Antibody Fv variants against a Shewanella META domain-containing protein

The target is a META domain-containing protein from Shewanella: MIKHFLGAAAVIFSLSACQSHTAIDNSTSLIGSWHIESVLSEPTIDYSPAKLIFSENGQLNGNTSCNPFMGSYTFENNVLTLTPAGTTRKACIEALMTQEQKVMLAMPLVISASIAQGKLRLVDQNKKTIMVLSKLT

The starting Fv, numbered sequentially along each chain, is: VH: QVQLVQSGAEVKKPGASVKVSCKASGYDITLSFIHWVRQAPGQGLEWMGRILVALGLTKYAPRLQDRVTMTRDTSTSTVYMELSSLRSEDTAVYYCARGSISGRKYMDVWGQGTTVTVSS VL: DVVMTQSPLSLPVTLGQPASISCKSSQSLEYYDKATELNWFQQRPGQSPRRLIYKASKRDSGVPDRFSGSGSGTDFTLKISRVEAEDVGVYYCMQNIQAPLTFGQGTRLEIK

This is the structural model for those sequences.
Amino acid sequence: MIKHFLGAAAVIFSLSACQSHTAIDNSTSLIGSWHIESVLSEPTIDYSPAKLIFSENGQLNGNTSCNPFMGSYTFENNVLTLTPAGTTRKACIEALMTQEQKVMLAMPLVISASIAQGKLRLVDQNKKTIMVLSKLT
Amino acid sequence: QVQLVQSGAEVKKPGASVKVSCKASGYDITLSFIHWVRQAPGQGLEWMGRILVALGLTKYAPRLQDRVTMTRDTSTSTVYMELSSLRSEDTAVYYCARGSISGRKYMDVWGQGTTVTVSS
Amino acid sequence: DVVMTQSPLSLPVTLGQPASISCKSSQSLEYYDKATELNWFQQRPGQSPRRLIYKASKRDSGVPDRFSGSGSGTDFTLKISRVEAEDVGVYYCMQNIQAPLTFGQGTRLEIK
């Protein structure tokens, strides 16, 4: 009397898609327009216009949440420096004014960047995430 | 599990200062603002100001800005509100409340309140 | 400062009956068609305030569906479809369109 064992060995294949973060080594991958998705590990307001625009000439423009801004950036020796300079001074609702202050004060904390899957991650000297941005088309 | 626990009741004389603490547990306090709101006996609620804990960035109600100071100690997950030059009209329950910039987590969790009595 | 005016200030209600609280602001609480910066809080006797409604009409987690918020511009309403004994307390509207943040005077709801 032969018993058939249907032993299906369930190989649990846990494929983790490893997210690779590649540190950028030149400013070319920064170029373009980036929507700010989070600042200091907190999501921006869902209707936020906050964005950074990196231009080839070292110009940094965008919107900090209420006011457009202009400034500059440098990327030398794998160090990214953001230098906001001028803004308009229109008033918005409290939520946008508060977020603007947070964005403006966060930019000088940035020291380096990495890009993965269309996300730009800006970090401080301790590798703490300062901003996460998504590419605008 | 998210909690804000405040320091105990205080009795002060006019002209003194008071410093109320608000300790967070169950979340990273540096992800939020902490607001301070007070309530005089039998009265409504008055917003005093708020602090962005990560940066120590403050905004105060104009009525109080010359007398109120908000600080933080991120190593103990604690924020502080100090009110100086106390007057009898500063007698109130003082509340801390956490919040995001707006939306679902805006002033969603409150401390138990701290009674401050100012009497001569 | 944005002035918030509630009515009535005292609201005796029979158990199981509806209640309605009005809140009027001295200026619009709208940000275009994107946001309405109006909140409702409940304070039960001897307790801290608890948020019920944010963005004029969005119920907080754990708030019973008998509570609803409505309104736009400068005129807002909190409704309780069937008042329960646990609803006794003071209700405040609050605006966060601009600093300083301001509350209404409060509406004391009591069971009669």

Nothing here is measured experimentally; the structures and binding effects are all computational predictions.

The first trial makes VH L55N in CDR-H2, and the predicted consequence is greatly strengthened binding. Leucine rests against target L40 and L105, whereas asparagine keeps only L105. The surrounding interface rearranges: VH L52 and A54 settle onto target L105 and VH R50 onto target T98, while VH K59 loses its salt bridge to target E94 and VH I101 leaves target I45. The benefit may come from this reseating more than from the amide itself. This variant becomes the reference.

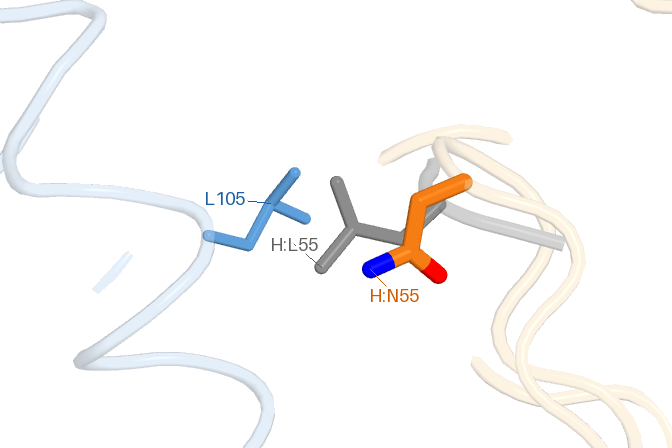
VH L55N beside target L105, with the old binder laid onto the new pose, the old side chain gray, the new one orange and the target residue blue. Only one of the repeated predictions is pictured each time, with dashes for its possible hydrogen bonds; the discussion ignores those that don't recur across predictions.

Following VH S100T in CDR-H3, the modelled complex shows impaired binding. Threonine keeps serine's hydrogen bond to target E42 and adds packing against it, and VH I101 gains a backbone hydrogen bond to target T98. These added contacts do not explain the loss, and serine stays.

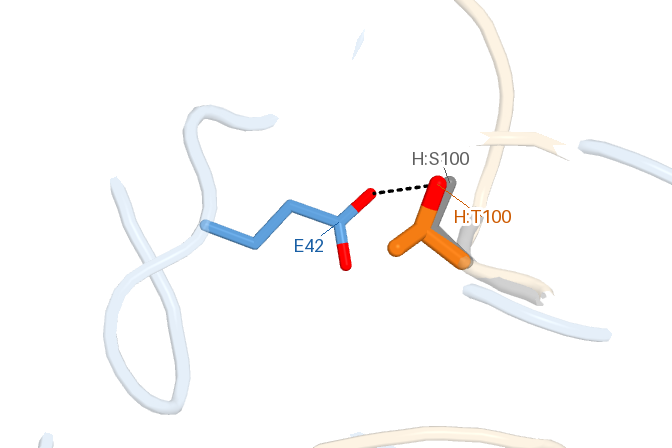
VH S100T beside target E42.

Against the reference, VL Y31F in CDR-L1 is predicted to lose heavily on binding. Tyrosine lies against target Y47, I93 and L96; phenylalanine keeps the last two but trades Y47 for I45. VL A35 also loses target Y47, and VH N55 loses target L105. Since only a hydroxyl is removed, I suspect it helps position the ring and its loop, although no hydrogen bond is evident.

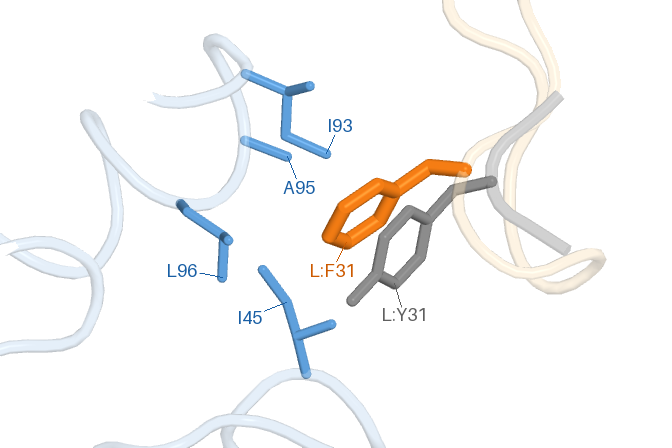
VL Y31F with target I45, I93, A95 and L96, the old binder laid onto the new pose.

If I had to sum up the prediction for VH L52H in CDR-H2, it would be far worse. Leucine sits against Q101 and L105 on a target helix. The histidine variant cannot be placed reliably on the target, so there are no new contacts to compare. Plausibly, a rigid, polar ring is a poor substitute for an aliphatic side chain here.

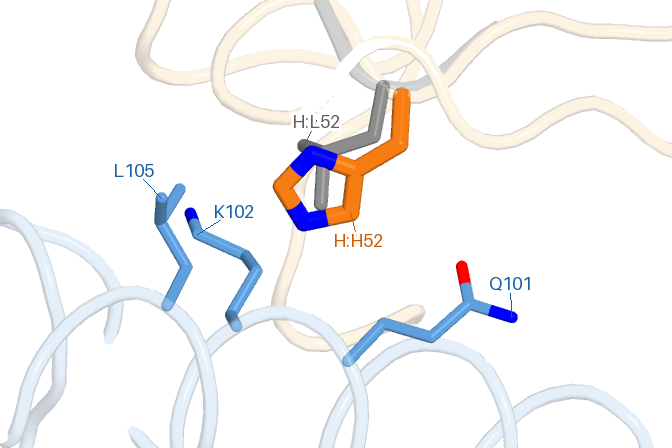
VH L52H with target Q101, K102 and L105, the variant laid onto the earlier design's pose.

Computed binding strength for the VL Y32G variant seems higher than for the reference. Neither residue at this CDR-L1 position holds a steady contact with the target, so the contacts offer no explanation. Glycine may let the loop relax around neighbouring VL Y31. The replacement joins VH L55N in the reference.

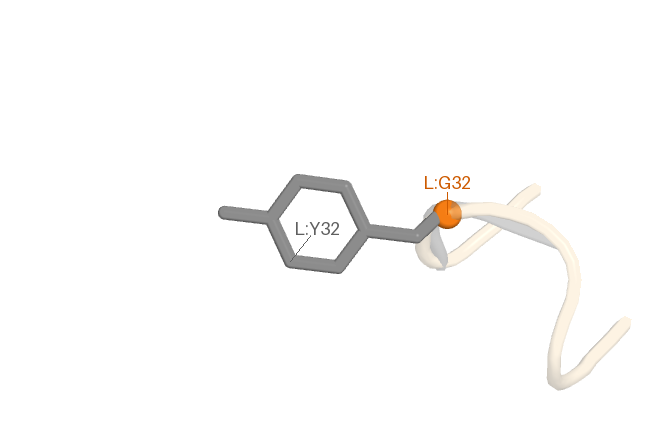
VL Y32G, with no target residue near enough to draw.

The expected consequence of VH L31Y in CDR-H1 is strengthened binding. Leucine contacts target L40 and makes a backbone hydrogen bond to target K102. Tyrosine retains both and extends to target L105 and L109, so the larger ring probably helps by covering more of this hydrophobic patch. It is carried forward with the two earlier replacements.

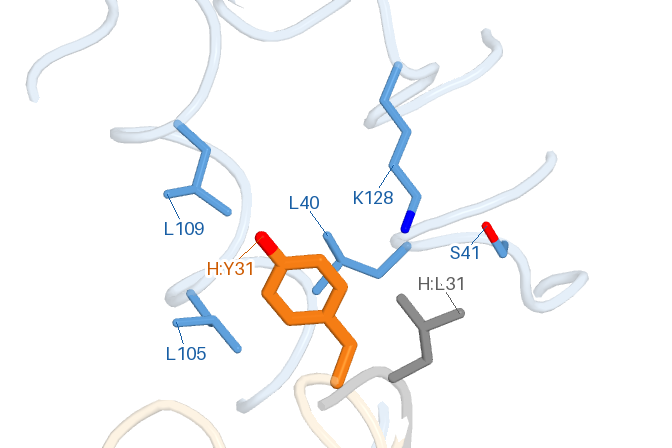
VH L31Y among target L40, S41, L105, L109 and K128.

Following VH L57I in CDR-H2, the complex shows essentially unchanged predicted binding. Leucine lies against target Q101, which isoleucine, branching closer to the backbone, only grazes. Close packing at this spot apparently contributes little, and the reference keeps leucine.

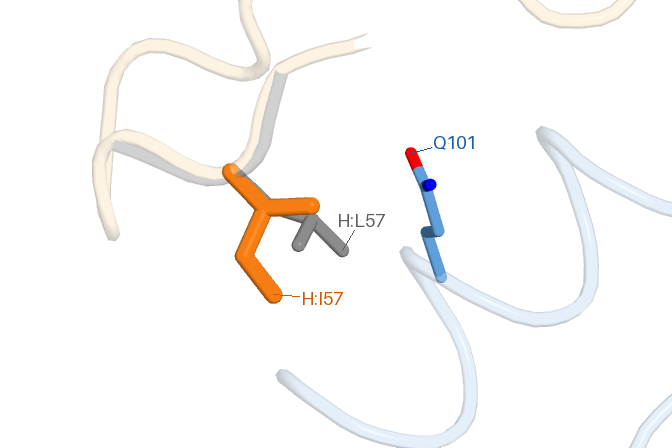
VH L57I beside target Q101.

Against the reference, VH Y31W likely ties on computed binding. Tryptophan covers the same target L40, L105 and L109 and preserves the backbone hydrogen bond to target K102. Taken with the original leucine, this suggests that spanning the patch is what matters, and that tyrosine is already large enough. Tyrosine stays.

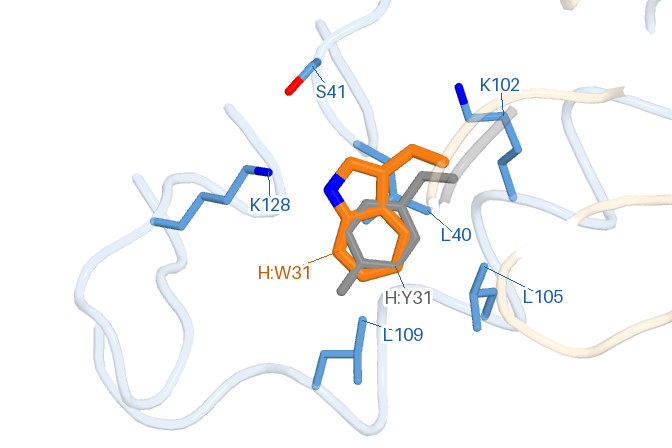
VH Y31W among target L40, S41, K102, L105, L109 and K128.

In a word, the prediction for VL N96R in CDR-L3 is neutral. Asparagine only brushes target E94, while arginine packs against E94 and A95 but forms no salt bridge, despite its complementary charge. VH S102 gains a backbone hydrogen bond to target E42, and VH I101 loses target A95. The gains and the loss may cancel, and the replacement is not kept.

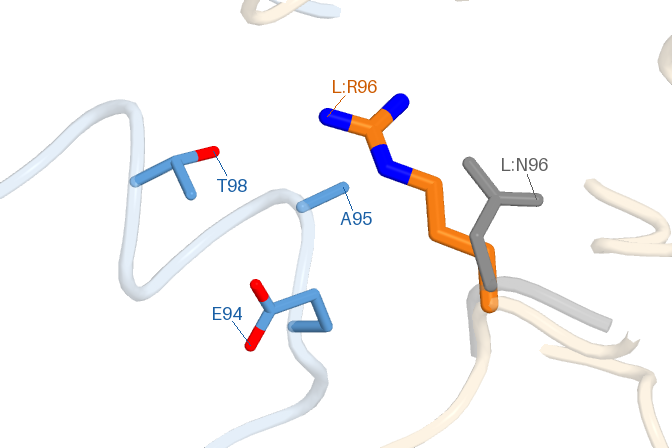
VL N96R with target E94, A95 and T98.

Predicted binding strength for the VL I97Y variant seems level with the reference. In this part of CDR-L3, both residues rest on target I93 and make a main-chain hydrogen bond with the backbone of target E94. That bond needs no particular side chain, and the ring finds no further partner. Isoleucine remains.

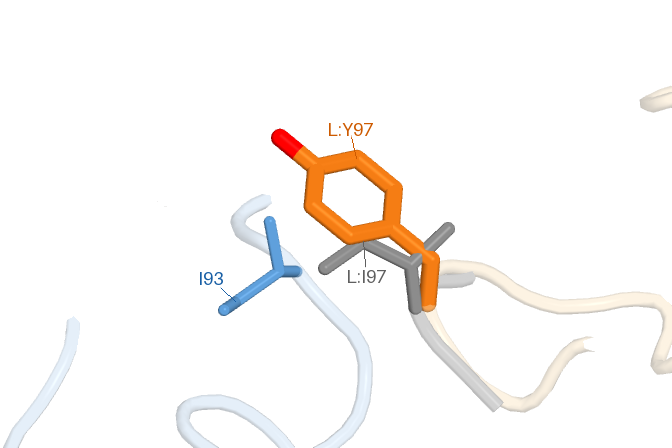
VL I97Y beside target I93.

The modelled consequence of VL A35F in CDR-L1 is preserved binding. Alanine contacts target Y47, whereas phenylalanine reaches target I45, I93 and A95 instead. VL Y31 also picks up target I45, and VH S102 gains a backbone hydrogen bond to target E42. This looks like an exchange of one hydrophobic contact surface for another with no net benefit, so the reference stands.

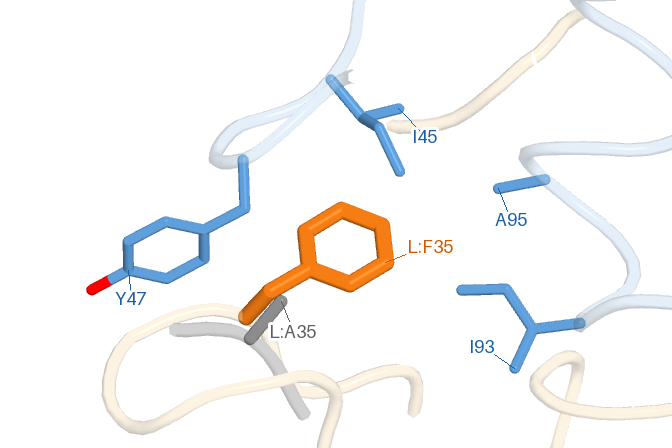
VL A35F among target I45, Y47, I93 and A95.

Following VH R50L in CDR-H2, the complex shows severely impaired predicted binding. Arginine forms a salt bridge with target E94, lies along T98 and hydrogen-bonds to Q101. Leucine, shorter and uncharged, scarcely reaches E94. VH I101 also loses target A95. VH K59 takes up a salt bridge to target E94, but that apparently cannot replace the combination of charge, reach and hydrogen bonding that arginine supplies.

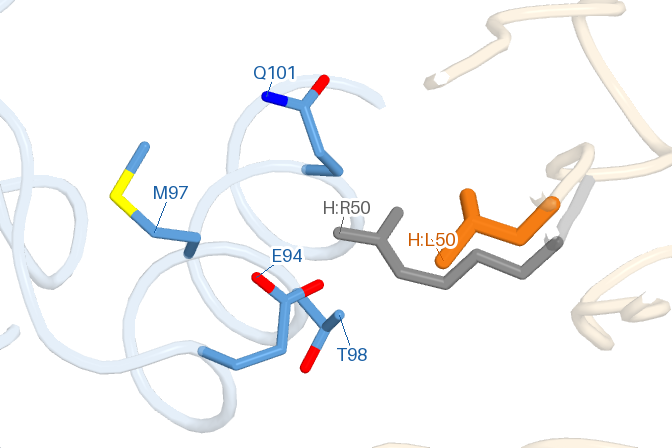
VH R50L with target E94, M97, T98 and Q101.

Against the reference, VH S102T in CDR-H3 is expected to tie on binding. Serine makes only glancing contact with target E42, I45 and A95, and threonine with just the first two. The extra methyl seems to find nothing useful to pack against, and serine is retained.

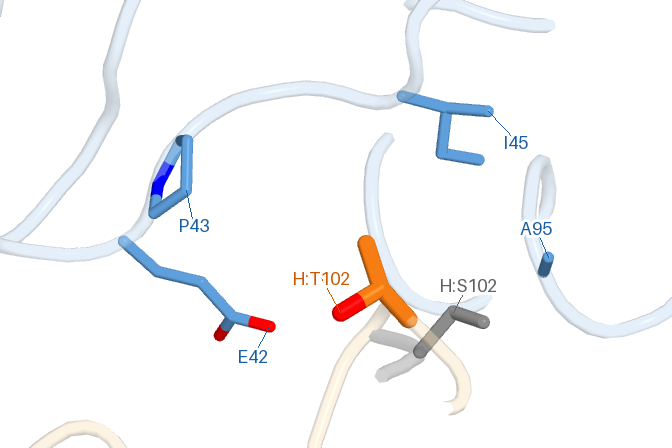
VH S102T with target E42, P43, I45 and A95.

My one-word summary of the prediction for VH S100R would be worse. In the present reference, serine only skims target E42 and T98. Arginine packs against E42 without making a salt bridge, and adjacent VH I101 trades target A95 for I45. Since threonine also loses here, I infer that this part of CDR-H3 prefers a small residue, perhaps because extra bulk disturbs the way the loop sits.

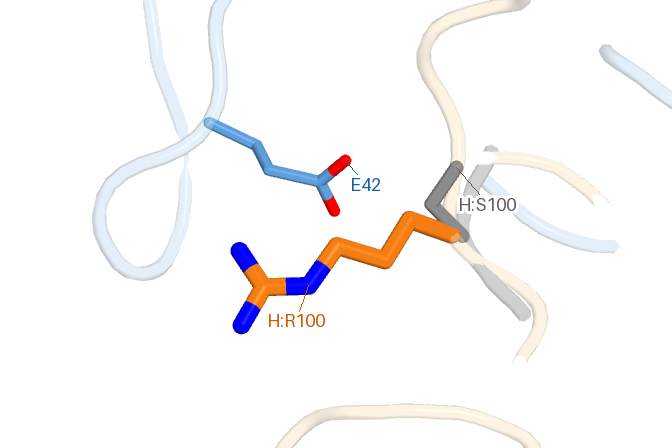
VH S100R beside target E42.

Modelled binding strength for the VL I97L variant seems level with the reference. Leucine reproduces isoleucine's contact with target I93 and its main-chain hydrogen bond with target E94. As with tyrosine, the exact shape appears unimportant while both interactions survive. The reference is unchanged.

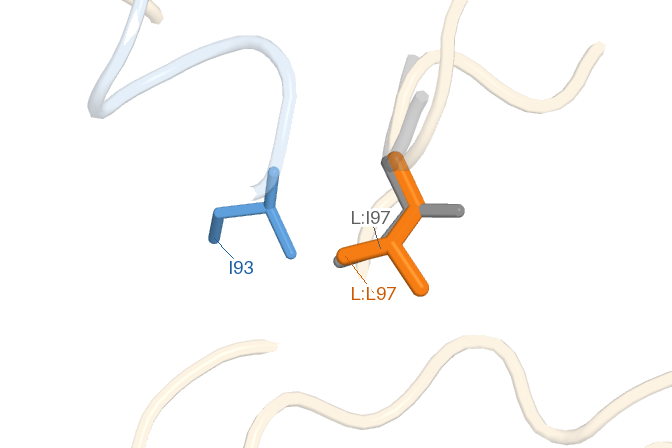
VL I97L beside target I93.

The best design overall carries VH L31Y, VH L55N and VL Y32G. It has a confidently modelled interface and is predicted to bind far better than the start. Its sequence is: VH: QVQLVQSGAEVKKPGASVKVSCKASGYDITYSFIHWVRQAPGQGLEWMGRILVANGLTKYAPRLQDRVTMTRDTSTSTVYMELSSLRSEDTAVYYCARGSISGRKYMDVWGQGTTVTVSS VL: DVVMTQSPLSLPVTLGQPASISCKSSQSLEYGDKATELNWFQQRPGQSPRRLIYKASKRDSGVPDRFSGSGSGTDFTLKISRVEAEDVGVYYCMQNIQAPLTFGQGTRLEIK

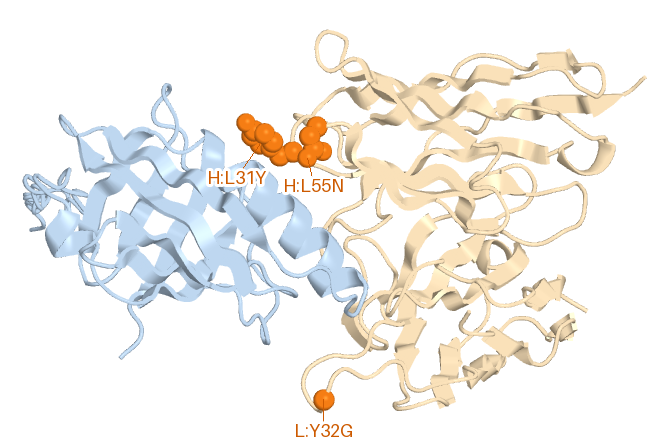
The whole final complex, with the target pale blue, the binder pale orange and the side chains that differ from the start as orange spheres.

For this target, the predictions favor a binder that covers two hydrophobic patches and satisfies the polar helical residues between them. The patch of target L40, L105 and L109 suits a large aromatic at VH 31, either tyrosine or tryptophan, supported at L105 by VH L52 and A54, with asparagine much preferred to leucine at VH 55. The patch of target Y47, I93 and L96 suits tyrosine at VL 31, with glycine preferred to tyrosine at VL 32. Between them, VH R50 engages target E94, T98 and Q101. VH F33 and I101 also pack in this region, though neither is varied. At VL 97, isoleucine, leucine and tyrosine serve equally, each covering target I93 and keeping the backbone bond to E94.

The predictions argue against removing the hydroxyl of VL Y31, putting histidine at VH 52, exchanging VH R50 for leucine, or enlarging VH S100. They also give no reason to add bulk at VL 35 or VL 96, where additional contacts leave the expected binding about the same.